A small helix beside a strand poses a binder two chemical problems at once. The helix offers side chains to be enclosed, while the strand offers backbone groups whose hydrogen bonds depend on close alignment. Here the target is a DUF3509 domain-containing protein from Pseudomonas, and the binder is a nanobody of 126 residues. Every structure and outcome described is computed, and nothing about binding has been measured.

Target sequence: MNTYLAQLAVEVAERYVIQTERHAEGLSISCRDLKGNLVASRILTAKQLRNASLVSLVMADLKSVLLAPQPLPPITPLPESLHPSAS

Starting nanobody: EVQLVESGGGLVQAGDSLRLSCTASGRTFSDYIFAWFRQAPGKEREFVSVIIISSGSTDYADSVRGRFSISADSAKNTVYLQMNSLKPEDTAVYYCAVVRIEVRGGRSSTDNKLHWGQGTQVTVSS

A model of the two together, with the target as the first chain:
């Protein structure tokens, strides 16, 4: 477990547990509530794990999602060429 | 259950140094992630620093990076926070906290319990 995940785990310990799985193709990160429901997940490839800036961005994003005090804001319109259907 | 005893707080002047200690009771010191948090009057508790005991890896909040240093002495079951170049803004109650991490093969999982010390007051005057 890296230091970004260690900090996150300490900051959310009373609400979520952090689980990691190392596999040949990279790292899976799962965040579960205390009932076991998956609330967030991220997958990093072996190549991505060697990019410290990308890892930092993924961890900051994950932290932002888990520490948010409110529901996500309303959907922002996406450029038409990017996603023909969005959820 | 793990118990944490903090010490080393006090009243110092801006620019001074202090060293905080956090001693953990119990077995398996190497299974812990230790963190320091602080809480100033009227503010939310904020993260200061973290150490993964098994690897010795450390990290810091941006506000203290370069001034504070976290370390461990596993023989004494103790984690330290060396605080240098202290500023009035560092005035707070400092808390040690631990979470247990379970590692089996290529999988890791954190415990759902965060254990806190009672806190130690650090006051930095101008």
């Amino acid at each position: 477990m890296n230091t970004y995940l260690a900090q996150l785990a300490v900051e959310v310990a009373e609400r979520y547990v952090i689980q990691t799985e190392r596999h040949a193709e990279g790292l899976s990160i799962s965040c579960r509530d205390l009932k076991g429901n998956l609330v967030a997940s991220r997958i990093l490839t072996a190549k991505q794990l060697r990019n410290a800036s990308l890892v930092s961005l993924v961890m900051a994003d994950l932290k932002s999602v888990l520490l948010a005090p409110q529901p996500l804001p309303p959907i922002t319109p996406l450029p038409e060429s990017l996603h023909p259907s969005a959820s | 259950e793990v118990q944490l005893v903090e010490s080393g707080g006090g009243l110092v002047q801006a620019g001074d140094s202090l060293r905080l200690s956090c001693t953990a009771s119990g077995r398996t010191f190497s299974d812990y992630i230790f963190a320091w948090f602080r809480q100033a009057p009227g503010k939310e508790r904020e993260f200061v620093s973290v150490i993964i005991i098994s690897s010795g890896s450390t990290d810091y909040a941006d506000s203290v990076r370069g001034r504070f240093s976290i370390s461990a002495d596993s023989a004494k079951n103790t984690v330290y926070l060396q605080m240098n170049s202290l500023k009035p803004e560092d005035t707070a109650v400092y808390y040690c906290a631990v979470v247990r991490i379970e590692v089996r093969g290529g999988r890791s999982s954190t415990d759902n319990k965060l254990h806190w010390g009672q806190g130690t007051q650090v006051t930095v005057s101008s």

Residues are numbered sequentially along each chain, without an antibody numbering scheme. In the starting model, the nanobody's CDR1, CDR2 and framework cover the target helix around A6, Q7 and V10, while CDR3 runs along the target strand from I18 to R22. Each step alters the working design, meaning the best so far, and is judged against it.

The first step swaps I to F at position 33, a CDR1 residue resting on the target's A6 and V10. This is predicted to be very harmful, and no reliable complex emerges. A rigid aromatic ring may not fit where an aliphatic side chain meets the helix.

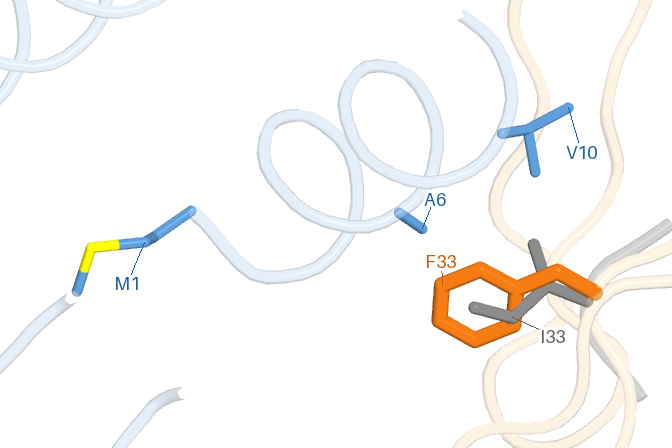
I to F at position 33 near target M1, A6 and V10, with the old side chain gray, the new one orange and target residues blue. The close-ups each come from a single predicted structure, whose polar contacts are dashed; the text follows the consensus of the predictions, so the two can differ.

Two CDR2 swaps follow, S to W at position 57 and D to K at position 59. The serine grazes the target's T3, and the aspartate grazes T3, Y4 and Q7. Predicted affinity is far lower, with no dependable pose. Added bulk or the reversed charge could be responsible.

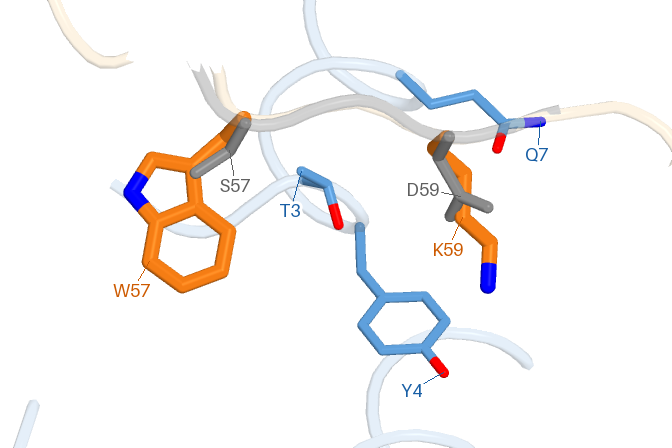
S to W at position 57 and D to K at position 59, laid onto the earlier pose, near target T3, Y4 and Q7.

Also in CDR2, V to W at position 50 replaces a side chain that sits against the target's A6 and Q7. The variant is a much poorer predicted binder and cannot be placed with confidence. Tryptophan probably needs more room than the helix leaves.

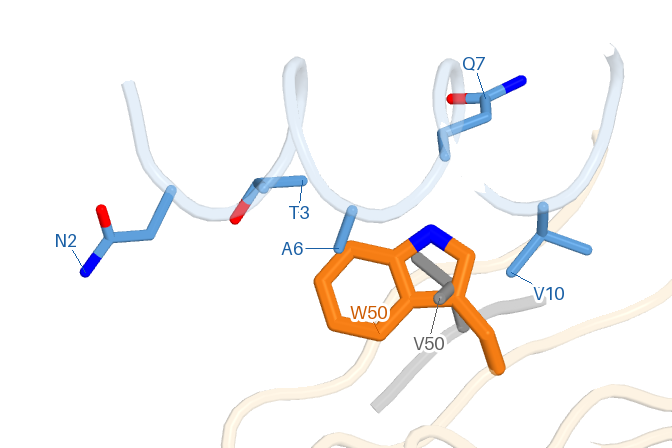
V to W at position 50, with target N2, T3, A6, Q7 and V10.

In CDR3, the next step combines R to F at position 107 with L to F at position 114. The arginine forms a salt bridge with the target's E21, and the leucine lies on A13 and E14. The pair is predicted to diminish binding sharply, leaving no credible pose. The lost charge and the added rings cannot be separated here.

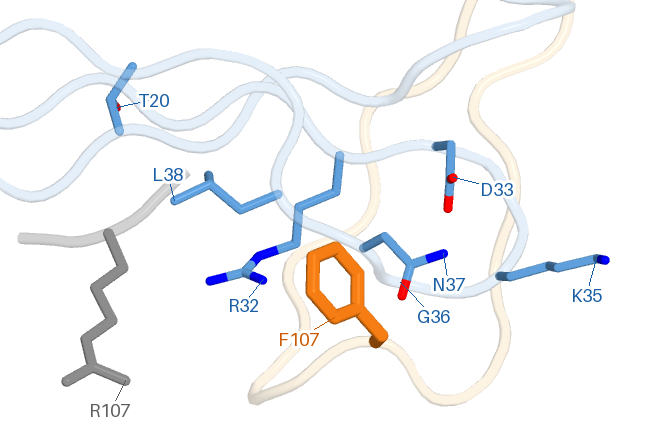
R to F at position 107, laid onto the earlier pose, near target T20, R32, D33 and K35 to L38.

V to A at position 50 shortens the side chain facing the target's A6 and Q7. This is predicted to be strongly deleterious, and the pose is uncertain. Since tryptophan also fares badly, the position appears to need a closely matched volume, with alanine leaving a gap.

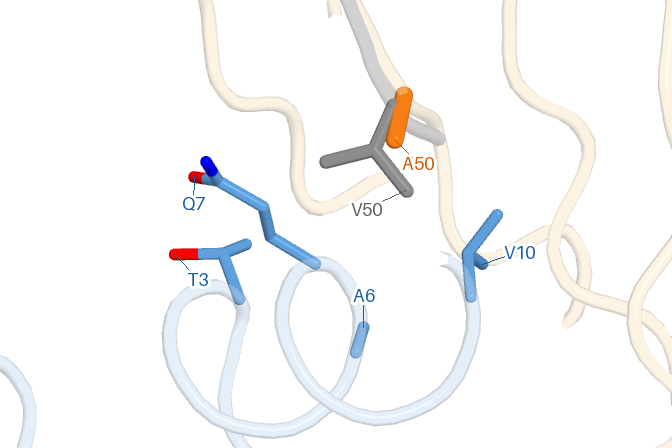
V to A at position 50, laid onto the earlier pose, with target T3, A6, Q7 and V10.

Along the strand come G to S at position 106 and S to N at position 108. These CDR3 residues make backbone hydrogen bonds with the target's R22 and T20 respectively, and the serine adds a further bond to T20. Predicted affinity is much lower, and no trustworthy complex forms. One or both swaps may disturb the strand pairing.

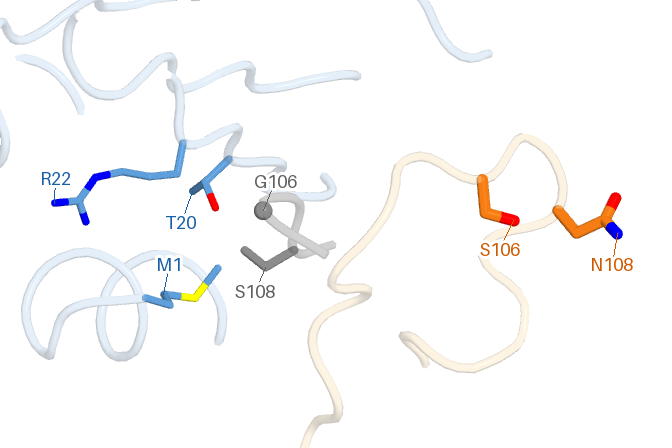
G to S at position 106 and S to N at position 108, laid onto the earlier pose, with target M1, T20 and R22.

G to S at position 106 is then made alone, opposite the target's R22. It is predicted to be neutral. The serine keeps the backbone bond and also leans on R22. Glycine is therefore dispensable, and the preceding loss likely stems from the binder's N108 or from the combination.

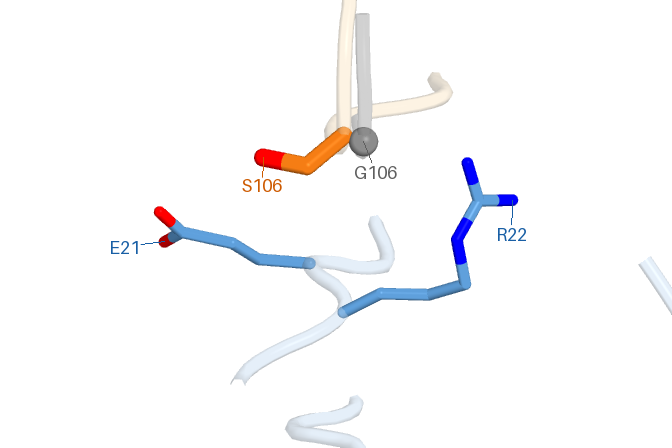
G to S at position 106, beside target E21 and R22.

S to H at position 108 changes the partner of the target's T20. The swap is predicted to be harmless. The backbone bond survives, although the additional bond to T20 disappears, as does the contact of the binder's I101 with target M1. Backbone pairing seems to matter more than the hydroxyl, but the contacts do not explain why histidine is tolerated when the asparagine variant is not.

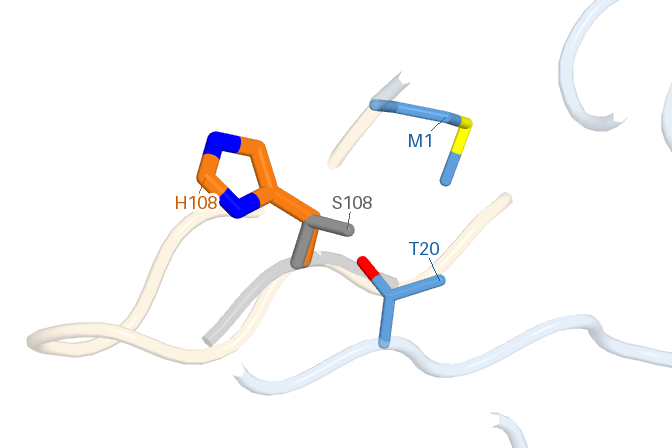
S to H at position 108, with target M1 and T20.

Further along CDR3, T to P at position 110 accompanies N to L at position 112. The threonine touches the target's M1 and A9 and hydrogen-bonds to the backbone of I18, while the asparagine touches L34. The result is a far poorer predicted binder with no settled pose. Proline lacks an amide hydrogen and could break the strand pairing, though the leucine may contribute.

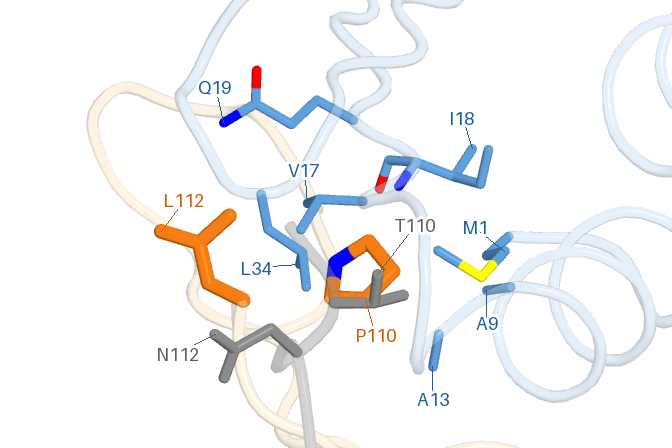
T to P at position 110 and N to L at position 112, with target M1, A9, A13, V17, I18, Q19 and L34.

Another step joins G to N at position 106, paired with the target's R22, and N to W at position 112, beside its L34. Together they are predicted to boost binding, and this becomes the working design. The binder's N106 keeps the backbone pairing, packs against R22 and adds a hydrogen bond to its backbone. Its W112 contacts E14 and L34 and makes a backbone bond with E14. Either set of new contacts could account for the gain.

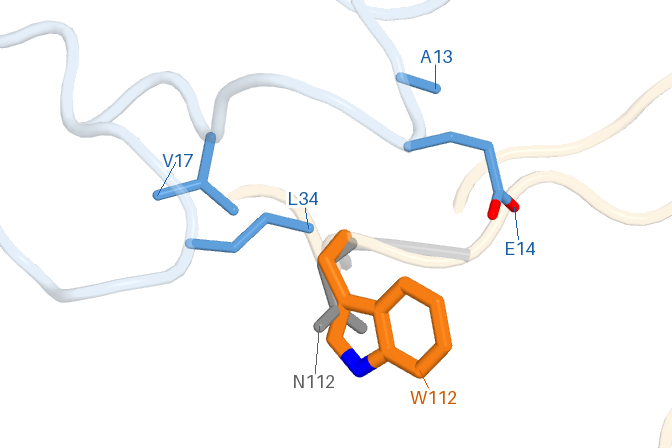
N to W at position 112, with target A13, E14, V17 and L34.

Back in CDR2, I to Y at position 52 alters a residue now nestled against the target's N2, T3 and A6. This is predicted to be highly deleterious, and no convincing pose remains. The start of the helix probably has too little space for the ring.

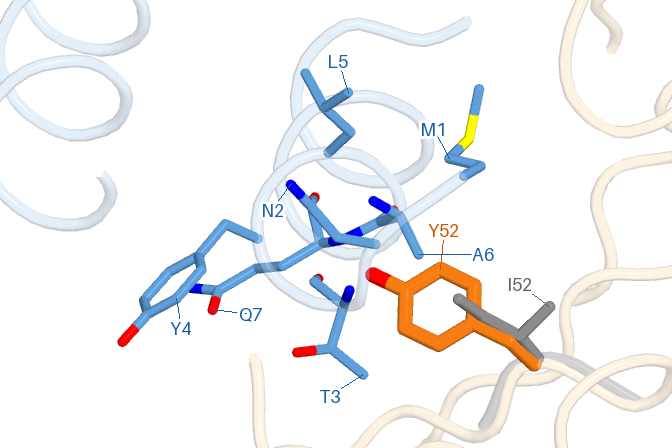
I to Y at position 52, laid onto the earlier pose, with target M1 through Q7.

The next swaps are S to A at position 57, which brushes the target's T3, and V to A at position 99, a CDR3 residue on its V10. Predicted affinity is lower. The binder's A57 still brushes T3, but A99 has no steady contact, the pose shifts, and N106 stops packing against target R22. Lost hydrophobic contact at position 99 is the likelier cause, though it is not tested alone.

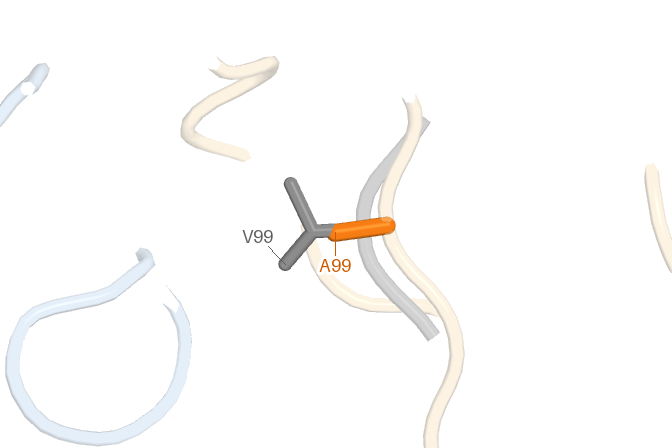
V to A at position 99, with the old binder laid onto the new pose and no target residue near enough to draw.

N to R at position 106 is then paired with L to Y at position 114. The asparagine bonds to the target's R22, while the leucine covers A13 and E14 and makes a backbone hydrogen bond to E14. The combination is predicted to be very harmful and yields no reliable pose. Arginine might repel R22, or tyrosine might crowd the end of the helix.

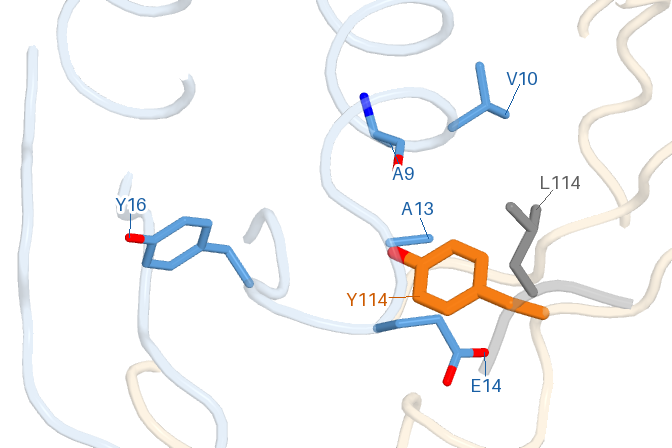
L to Y at position 114, laid onto the earlier pose, with target A9, V10, A13, E14 and Y16.

On its own, N to Y at position 106 replaces the same partner of target R22. This is predicted to diminish binding greatly. The nanobody adopts a different pose, with the tyrosine against the target's S41, I75, P77 and L78. Since glycine, serine and asparagine all sustain the original pairing, the position seems to prefer modest size.

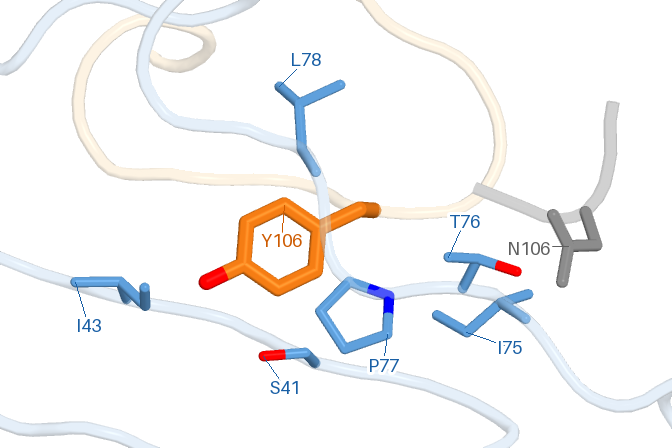
N to Y at position 106, with the old binder laid onto the new pose, near target S41, I43 and I75 to L78.

W to G at position 112 removes the ring lying on the target's E14 and L34, from a residue whose backbone also bonds to E14. The variant is a better predicted binder and becomes the working design. Glycine only skims the target's A13, V17 and L34, so the contacts do not explain the gain. Perhaps the loop benefits from greater backbone freedom.

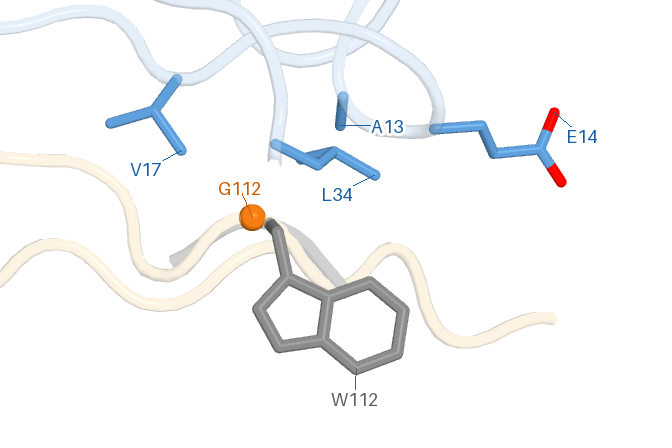
W to G at position 112, with target A13, E14, V17 and L34.

D to N at position 59 neutralizes the CDR2 residue that lightly touches the target's T3, Y4 and Q7. The swap is predicted to be beneficial and is carried forward. The asparagine hydrogen-bonds to Q7, and the binder's I52 gains contact with target M1. An amide of nearly the same size can both donate and accept hydrogen bonds, and is probably easier to bury than a carboxylate.

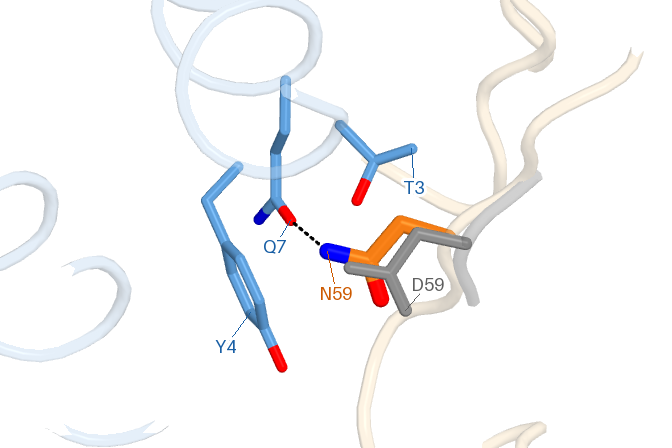
D to N at position 59, with target T3, Y4 and Q7.

I to L at position 33, on the target's A6 and V10, comes with L to A at position 114, on its A13 and E14. The pair is predicted to be helpful, and both swaps join the working design. The leucine now reaches target M1 as well, while the alanine packs only on E14. Elsewhere, the binder's N59 gains contact with T3, its V99 with A13, and its K113 forms a backbone bond with A13. The nanobody may be settling closer to the helix, though neither swap can be credited alone.

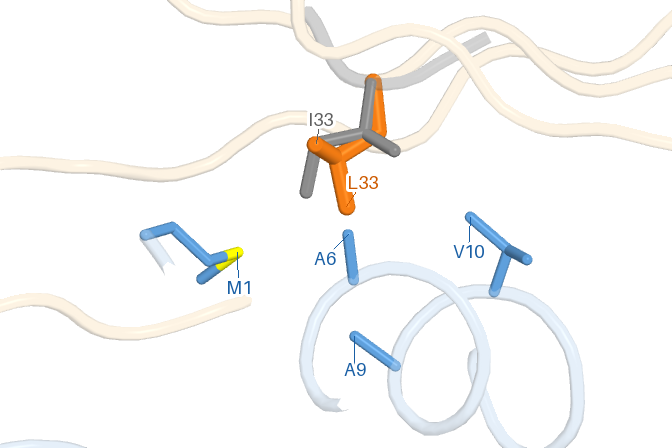
I to L at position 33, with target M1, A6, A9 and V10.

R to T at position 107 removes the arginine that pairs with the target's E21. Predicted affinity is about the same, and the working design keeps arginine. The threonine and the binder's S109 pack against target Q19, while N106 loses its extra bond to the R22 backbone. The salt bridge thus appears replaceable, perhaps because the new packing compensates.

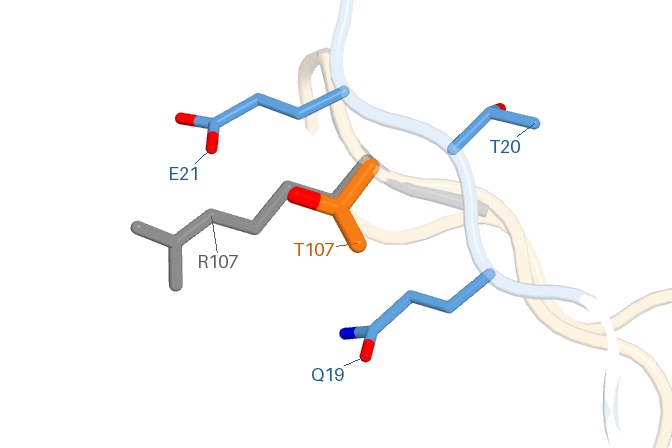
R to T at position 107, with target Q19, T20 and E21.

The best design overall carries L33, N59, N106, G112 and A114. It is a far better predicted binder than the starting nanobody, and its interface is modelled with confidence.

Final nanobody: EVQLVESGGGLVQAGDSLRLSCTASGRTFSDYLFAWFRQAPGKEREFVSVIIISSGSTNYADSVRGRFSISADSAKNTVYLQMNSLKPEDTAVYYCAVVRIEVRGNRSSTDGKAHWGQGTQVTVSS

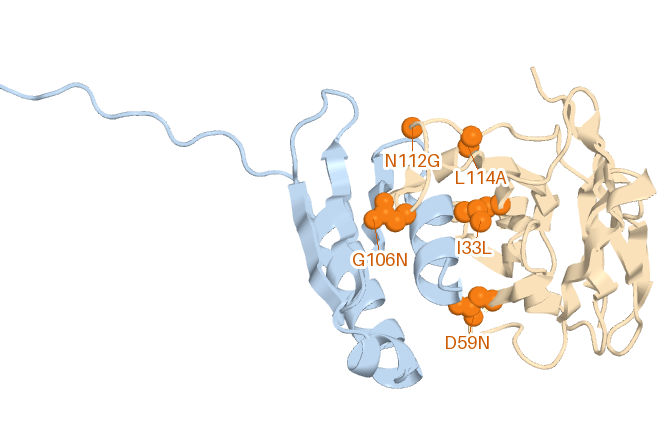
The whole final complex, with the target pale blue, the binder pale orange and side chains that differ from the start as orange spheres.

Against the target helix, the predictions favor closely fitted aliphatic side chains: the binder's L33, V50, I52 and V99, which together cover target M1, T3, A6, V10 and A13. The binder's A35 and the framework's F37 and F47 complete the cover over Q7, V10 and E11. At binder position 59, a neutral amide suits the target's Q7. Aromatic rings at positions 33, 50 and 52 are disfavored, as is shrinking position 50 and probably 99.

Along the strand, the predictions favor preserving backbone hydrogen bonds from binder positions 106, 108 and 110 to target R22, T20 and I18. Position 106 suits a small or modest polar residue, proline at 110 is suspect, and the charge at 107 appears optional. Near the target's A13 and E14, the favored design has glycine at 112 and alanine at 114, whereas rings at 114 occur only in variants with much lower predicted affinity.